The target is an ACT domain-containing protein from Verrucomicrobiota.

Target sequence: MAARAIAARRPDLVKQFSVFTANKMGRLHDLISLLSTHNVDVIALTILDTTDSSIIRLVTDDPERARELLYTNEFAFTESDLLVVELDSATELNRLMSALLEAEININYLYSFIPHPHGKSILAMSMEDGDIAETVLRRHQFRILRQSDISR

Starting binder sequence: SEKEELIEMIKALIELNEDEAKSLEKFKEAMKGSEEVVKQLEKALDSTYSTLAKLKRILAKQQ

Predicted starting complex, target first:
Amino acid sequence: MAARAIAARRPDLVKQFSVFTANKMGRLHDLISLLSTHNVDVIALTILDTTDSSIIRLVTDDPERARELLYTNEFAFTESDLLVVELDSATELNRLMSALLEAEININYLYSFIPHPHGKSILAMSMEDGDIAETVLRRHQFRILRQSDISR
Amino acid sequence: SEKEELIEMIKALIELNEDEAKSLEKFKEAMKGSEEVVKQLEKALDSTYSTLAKLKRILAKQQ
Repeated sequence: MAARAIAARRPDLVKQFSVFTANKMGRLHDLISLLSTHNVDVIALTILDTTDSSIIRLVTDDPERARELLYTNEFAFTESDLLVVELDSATELNRLMSALLEAEININYLYSFIPHPHGKSILAMSMEDGDIAETVLRRHQFRILRQSDISR
Repeated sequence: SEKEELIEMIKALIELNEDEAKSLEKFKEAMKGSEEVVKQLEKALDSTYSTLAKLKRILAKQQ
């Protein structure tokens, strides 16, 4: 266990929080209000809705503060790292997906960040082979963003 | 083939993002009384639809 934690980490990758709630509407309101009150910006938000529960996925500009707020307010959550890239077009997305497929890397899911004033699209991806995917995408000259690129 | 695998990957990602859009729309409708939450959900929906547009454009070019 300790050896895995030491060897595999990329400490500046973009953090995603997955928040699990059975009370779908009330907890979403509480979450958004909590972050807003403490000046933590939501950069990306998706919701996986099931009949009895929800998984709220979010990316913020202050993951350390978000973690503290989620913990102290007793939200059930996990953290994961995302591979995040700047993309300008559907053509670039096609190129990205082709490169990953060529390397036999599966994408679990993807979503875009909330649009930034400069107009570039930013895509976040979850995948099981993130270290290999990062190497492949850098080789194909994609710009990979780190948490420091989106944090205040 | 690699082309067929790419098409299947695109279709799977489209389906996931369509499900996420449906969830965001459902939550936005239910939360109409909370202006701040609706604003956040609208931003998230805009991003989801932008991703879908790109994926659907790629899929159309494969066919």

All structures and binding effects described here are computed predictions, and none should be taken as an experimental result.

S34L probably impairs binding severely. The binder's S34 lies in the loop between its two helices and only grazes target H29. With leucine there, the complex cannot be modelled reliably. So marginal a contact does not explain the loss, though the loop may need a small or polar residue to make its turn.

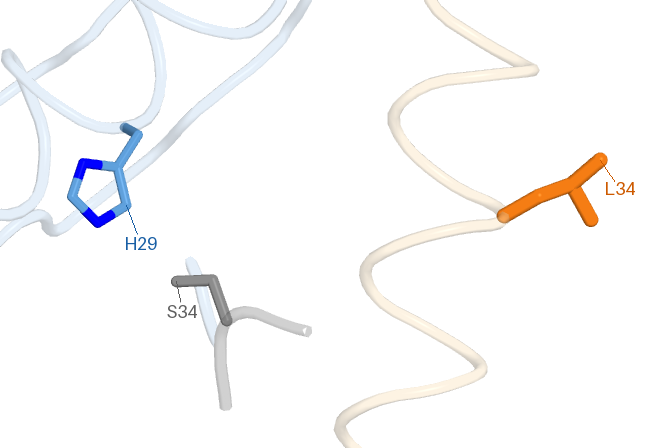
S34L near target H29, overlaid on the parent's pose, with the old side chain in gray, the new one in orange and target residues in blue. Dashes in these pictures mark polar contacts in a single prediction; the description keeps to bonds found in a majority of the models.

The L13M/F27N variant is predicted to bind the target far less tightly than the parent. Both positions are in the binder's first helix, where L13 rests against target M97, I107 and L110, and F27 covers target K24, M25, L28, I47 and D49. The variant has no dependable bound structure. Replacing a broad aromatic ring with a small amide plausibly costs hydrophobic contact, but the methionine could also be responsible.

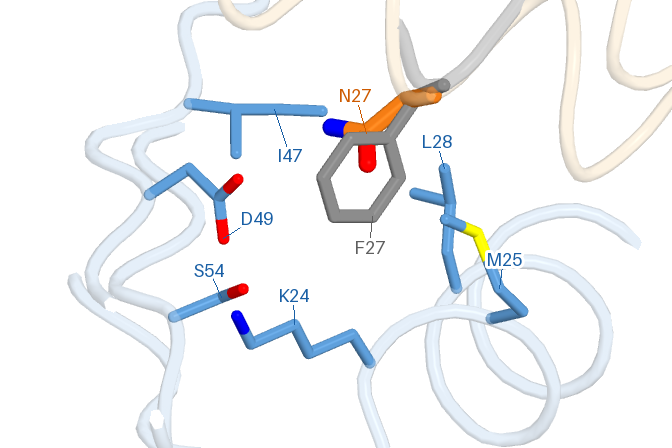
F27N overlaid on the parent's pose, with target K24, M25, L28, I47, D49 and S54.

As a variant of the parent, R57A is predicted to be a stronger binder. The binder's R57, in the second helix, leans on target A90, which the alanine scarcely reaches. Less contact does not explain a gain, but a long, charged side chain may be costly to hold against a small nonpolar one. R57A is carried forward as the new parent.

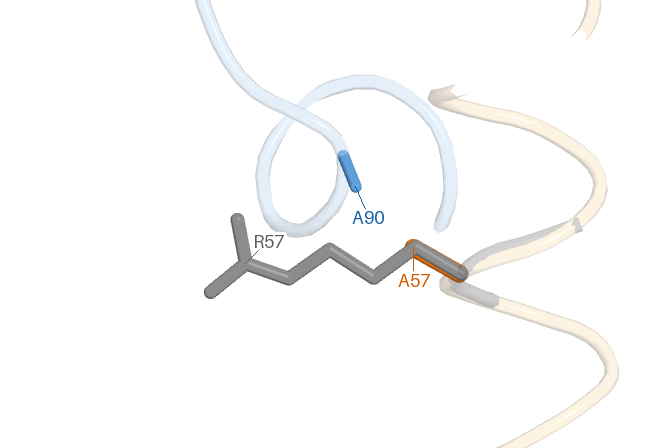
R57A beside target A90.

The E2R/E36G variant's affinity for the target is estimated to be much lower than the parent's. Near the binder's N-terminus, E2 only brushes target L101 and E102. In the second helix, E36 lies against target I32 and hydrogen-bonds to target S36. No credible complex emerges for the variant. Glycine gives up those side-chain contacts and tends to weaken a helix, although its effect cannot be separated from the charge reversal at position 2.

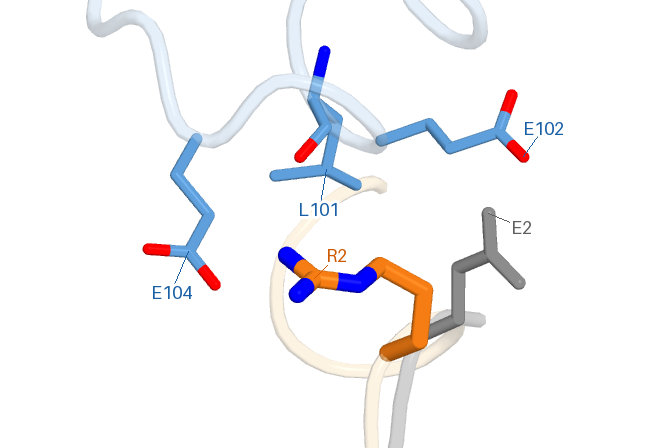
E2R overlaid on the parent's pose, with target L101, E102 and E104.

For the L13F variant, predicted affinity falls steeply relative to the parent. The binder's L13 sits among target M97, I107, Y109 and L110, and phenylalanine keeps these neighbors except Y109. Elsewhere, binder V37 loses target L28, and binder E2 approaches the like-charged target E102. The rigid ring may be too bulky for a site that fits leucine, shifting the binder as a whole.

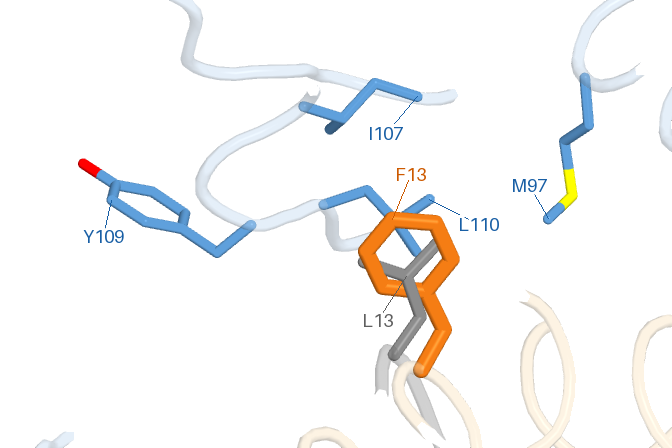
L13F among target M97, I107, Y109 and L110.

With E2Y/N17L, the modelled binder appears to hold the target less tightly. Y2 reaches further than the glutamate, touching target L101 and hydrogen-bonding to the backbone of target S98. In the first helix, L17 still meets target L110 but cannot make the asparagine's hydrogen bond to its backbone. Binder I10 and L55 also lose target M97. Leaving a backbone group without its polar partner is a plausible cost, though neither substitution is tested alone.

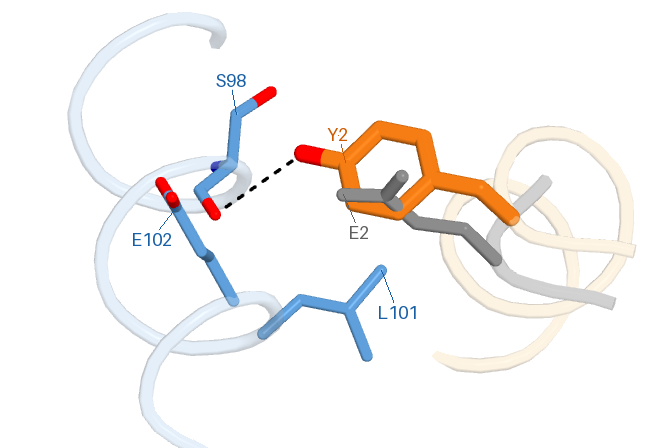
E2Y with target S98, L101 and E102.

N17Y/F27Y probably weakens binding a great deal. Binder Y17 contacts target L110 and Y111 and hydrogen-bonds to both backbones, where the asparagine bonds to L110. In this parent, binder F27 touches target L28 and I47, and Y27 adds K24, M25, D49 and a hydrogen bond to target S54. These gains do not explain the result. The larger side chains may disturb the fit, since binder S23 loses target I47 and binder S47 loses its bond to the backbone of target F113.

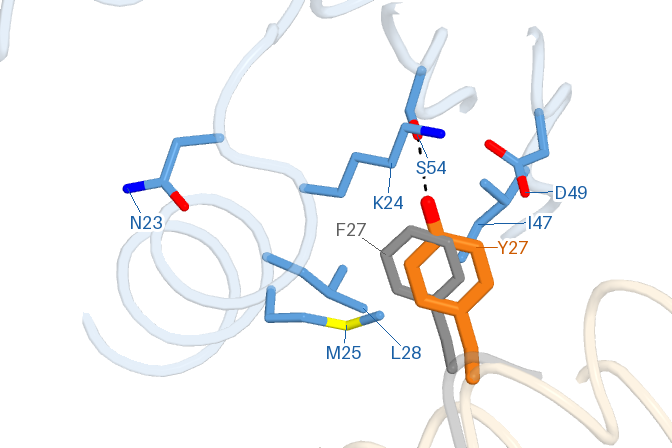
F27Y with target K24, M25, L28, I47, D49 and S54.

Taken alone, I58L is predicted to leave the binder with lower affinity than the parent. Late in the second helix, binder I58 fits against target A90, L93 and N94. Leucine keeps L93 and N94 but loses A90, while binder K54 and L55 also give up contacts in this region. The two side chains are isomers, so shape is the likely issue, with isoleucine's branch near the backbone filling this space better.

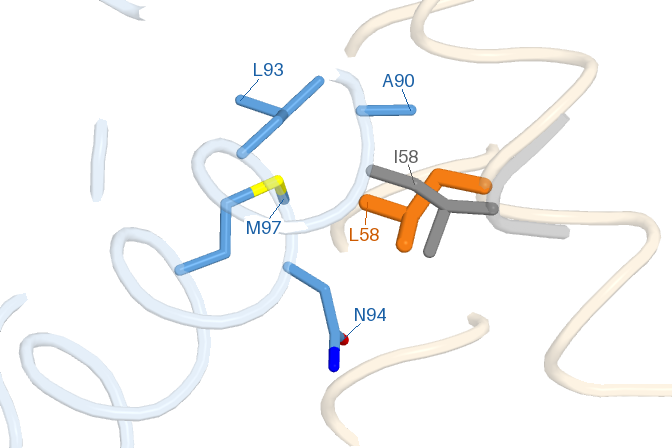
I58L with target A90, L93, N94 and M97.

As a variant of the parent, M31V is expected to be a far weaker binder. At the end of the first helix, binder M31 extends to target M25 and H29, whereas valine hardly reaches M25. Binder V37 also loses target L28, and a new hydrogen bond from binder S34 to target H29 does not appear to compensate. Valine is probably too short for this patch, and it is less suited to a helix.

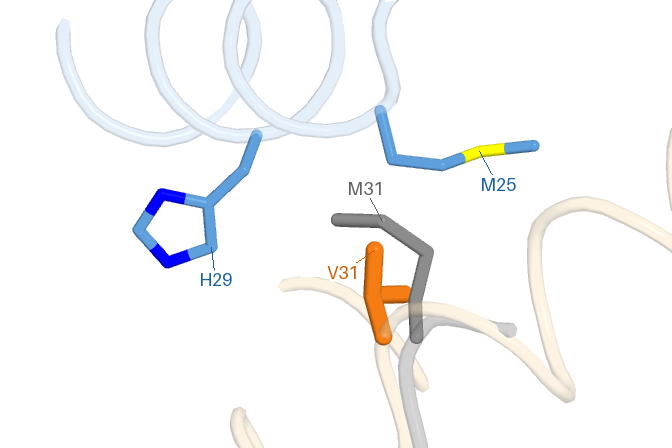
M31V with target M25 and H29.

The M9Y/A44Q variant's affinity is estimated to be far below that of the parent. In the first helix, binder Y9 keeps the methionine's contact with target M97 and adds I107, including a hydrogen bond to its backbone. In the second, binder Q44 stays against target L45 and adds hydrogen bonds to the backbones of target L45 and S112. However, binder V37 loses target H29 and binder L41 loses target L28. One or both larger residues may push the helices out of position.

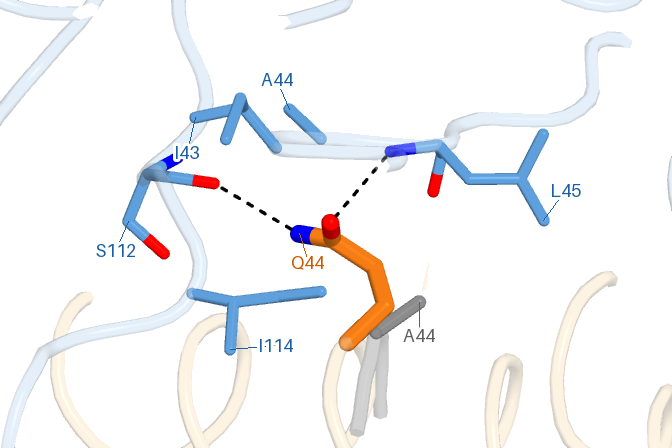
A44Q with target I43, A44, L45, S112 and I114.

For the K54L/K61M variant, computed affinity rises relative to the parent. Both positions lie toward the end of the binder's second helix. K54 touches target S89, A90 and L93, and leucine retains only A90. K61 barely reaches target T91, while methionine settles against A90, T91 and N94. Binder Q62 gains a hydrogen bond to target N94, although binder L55 loses target L93 and M97. As with R57A, uncharged side chains seem to suit this surface, but the credit belongs to the pair. Both substitutions join R57A in the new parent.

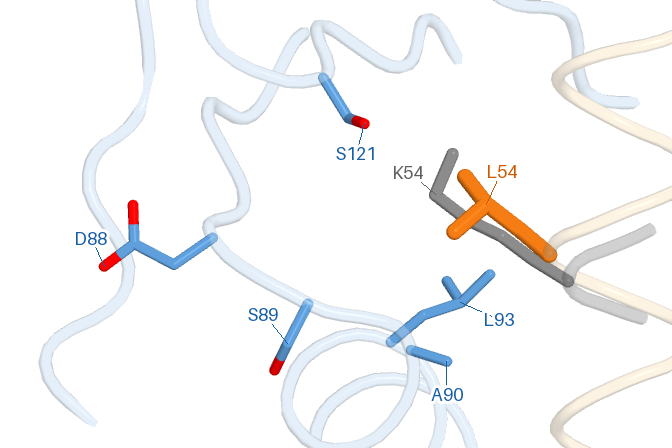
K54L with target D88, S89, A90, L93 and S121.

With K43R, the binder appears in the model to bind just as tightly as the parent. Lysine and arginine at this second-helix position both lie against target I114, and binder V37 loses target L28. Keeping the charge and a long side chain probably preserves what matters here. The parent retains K43.

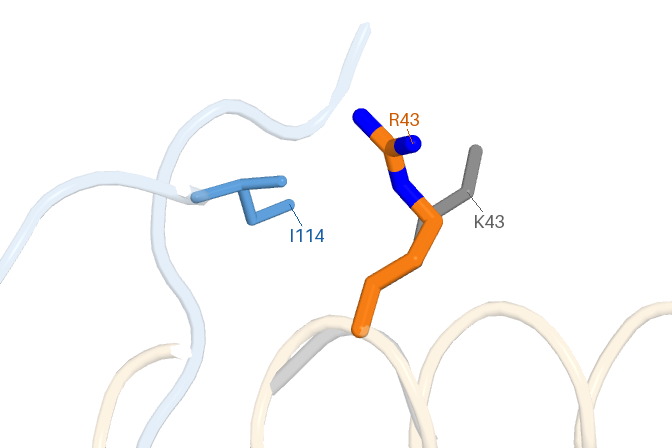
K43R beside target I114.

E36I probably makes no difference to binding. The binder's isoleucine keeps the contact with target I32 but cannot hydrogen-bond to target S36. Binder E20 also trades its salt bridge with target R57 for contacts with target I47, and binder S34 bonds to target H29. Either these changes balance or the lost polar contacts contribute little. The substitution is not kept.

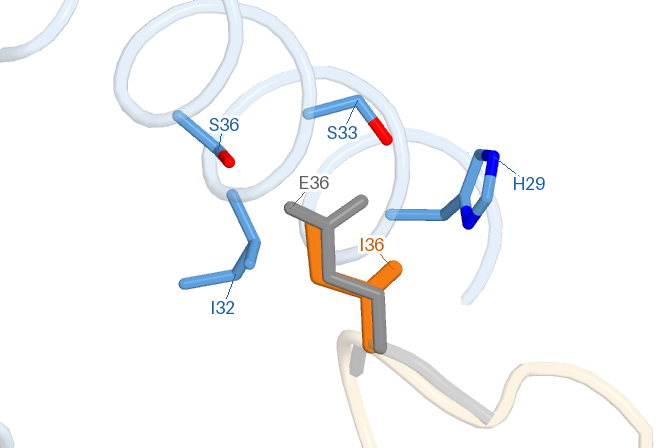
E36I with target H29, I32, S33 and S36.

The L6M/S47Q variant is expected to bind about as tightly as the parent. In the first helix, binder M6 extends the leucine's contact with target M97 to N94 and S98. In the second, binder S47 touches target S112 and hydrogen-bonds to the backbones of target F113 and I114. Glutamine bonds instead to the backbones of target I43 and F113, and touches target A44, S112, F113 and P115. Possibly offsetting this, binder L13 loses target M97, binder K43 loses target I114, and binder T51 loses its bond to target S112. The parent is unchanged.

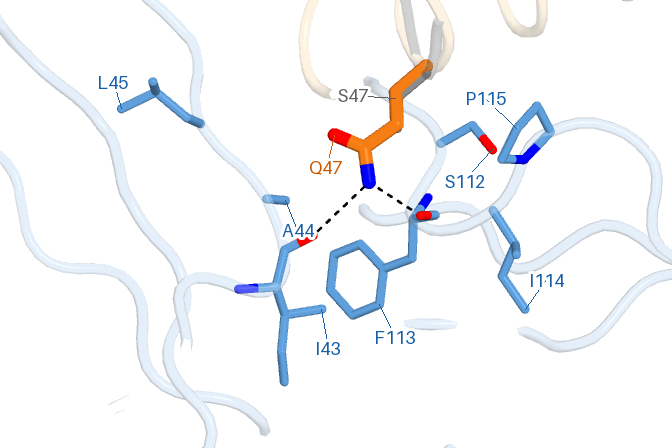
S47Q in the L6M/S47Q variant, with target I43, A44, S112, F113, I114 and P115.

As a variant of the parent, E36I/S47Q is predicted to be an equally effective binder. Binder I36 touches target I32 and S36 without the glutamate's hydrogen bond, and binder E20 again loses its salt bridge. Binder Q47 hydrogen-bonds to the backbone of target I43 and, through its own backbone, to target S112, replacing the serine's bonds to F113 and I114. This looks like an even exchange, and neither substitution is adopted.

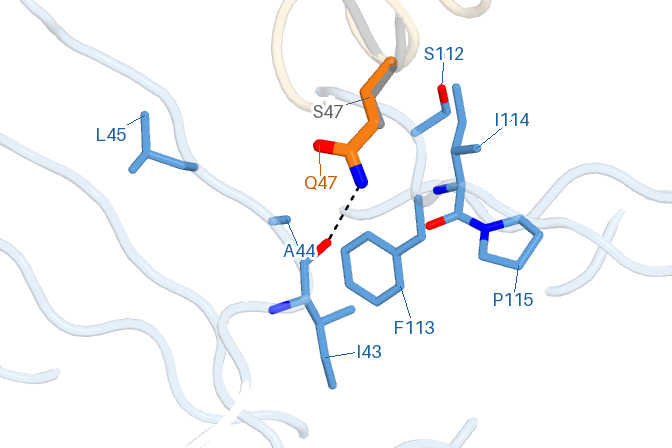
S47Q in the E36I/S47Q variant, with target I43, A44, S112, F113 and I114.

The S47Q variant's affinity is estimated to be close to the parent's. On its own, the glutamine again bonds to the backbones of target I43 and F113, and binder D46 gains contact with target P115 and a hydrogen bond to target H116. In return, binder K43 loses target I114 and binder T51 loses its bond to target S112. The target's backbone here seems to accept either polar side chain, so S47 stays.

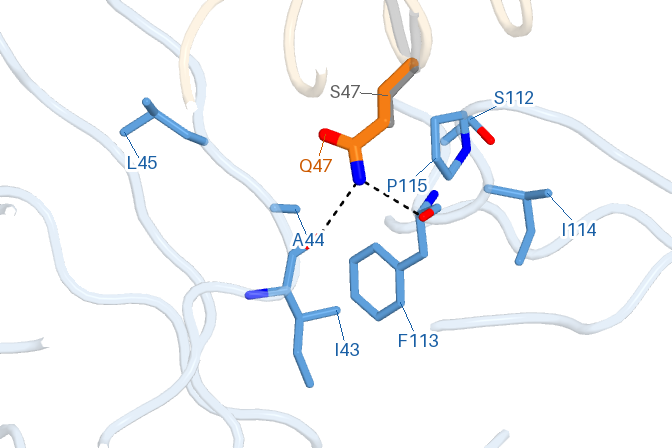
S47Q with target I43, A44, S112, F113, I114 and P115.

For the E20H variant, predicted affinity stays level with the parent's. In the first helix, binder E20 touches target T46 and forms a salt bridge with target R57. Histidine keeps only the T46 contact. Together with the E36I variants, this suggests that the salt bridge adds little, perhaps because water competes for both charges. The parent keeps E20.

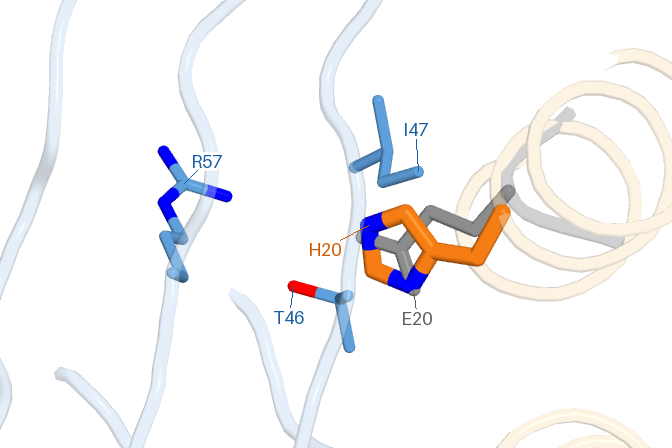
E20H with target T46, I47 and R57.

With E2M/S47Q, the modelled binder appears to bind as tightly as the parent does. Binder M2 lies against target L101 and E102, which the glutamate only skims. Binder Q47 again bonds to the backbones of target I43 and F113, while binder L54 gains target L93 and binder L13 loses target M97. Since S47Q alone is neutral, the added contact at the N-terminus seems to bring little. Neither substitution is carried forward.

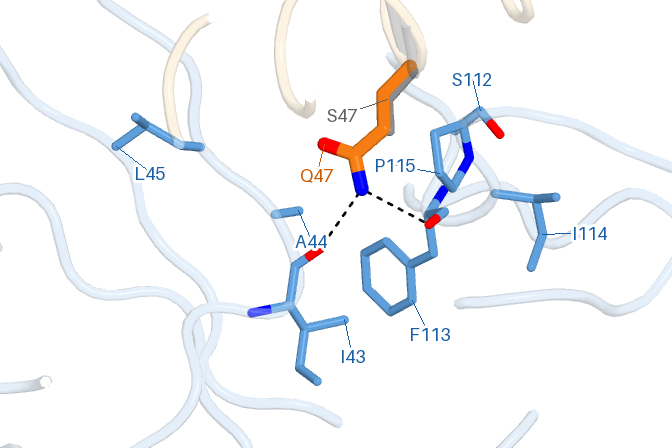
S47Q in the E2M/S47Q variant, with target I43, A44, S112, F113, I114 and P115.

The best design overall is K54L/R57A/K61M, which has a confidently modelled interface and is predicted to bind more tightly than the starting binder.

Final binder sequence: SEKEELIEMIKALIELNEDEAKSLEKFKEAMKGSEEVVKQLEKALDSTYSTLALLKAILAMQQ

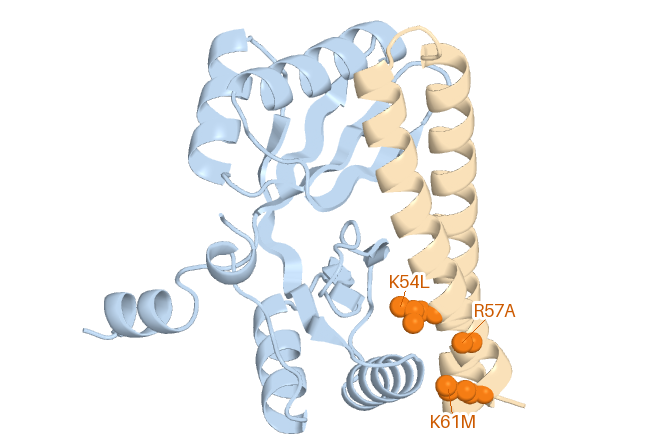
The final complex, with the target in pale blue, the binder in pale orange and the side chains that differ from the start as orange spheres.

The predictions favor a binder whose two helices fit closely over the target's hydrophobic patches. Leucine at binder position 13 suits the site formed by target M97, I107, Y109 and L110, and isoleucine at 58 suits target A90, L93 and N94. A long nonpolar side chain at 31 reaches target M25 and H29. Binder F27 covers target M25, L28 and I47, and binder A44 sits against target L45, though both are changed only in paired substitutions. The predicted gains come from replacing positive charges that face the region around target A90, with alanine at 57 and with leucine and methionine together at 54 and 61.

Polar side chains appear to belong where the target offers its backbone, with binder N17 at target L110 and serine or glutamine at binder position 47 near target F113. There is room for variation at binder positions 20, 36 and 43, where histidine, isoleucine and arginine, respectively, are tolerated. The predictions argue against an aromatic ring at 13, a short side chain at 31, leucine at 58 and leucine in the loop at 34. They also disfavor the paired substitutions that enlarge positions 9 and 44 or 17 and 27, where extra hydrogen bonds come with weaker predicted binding.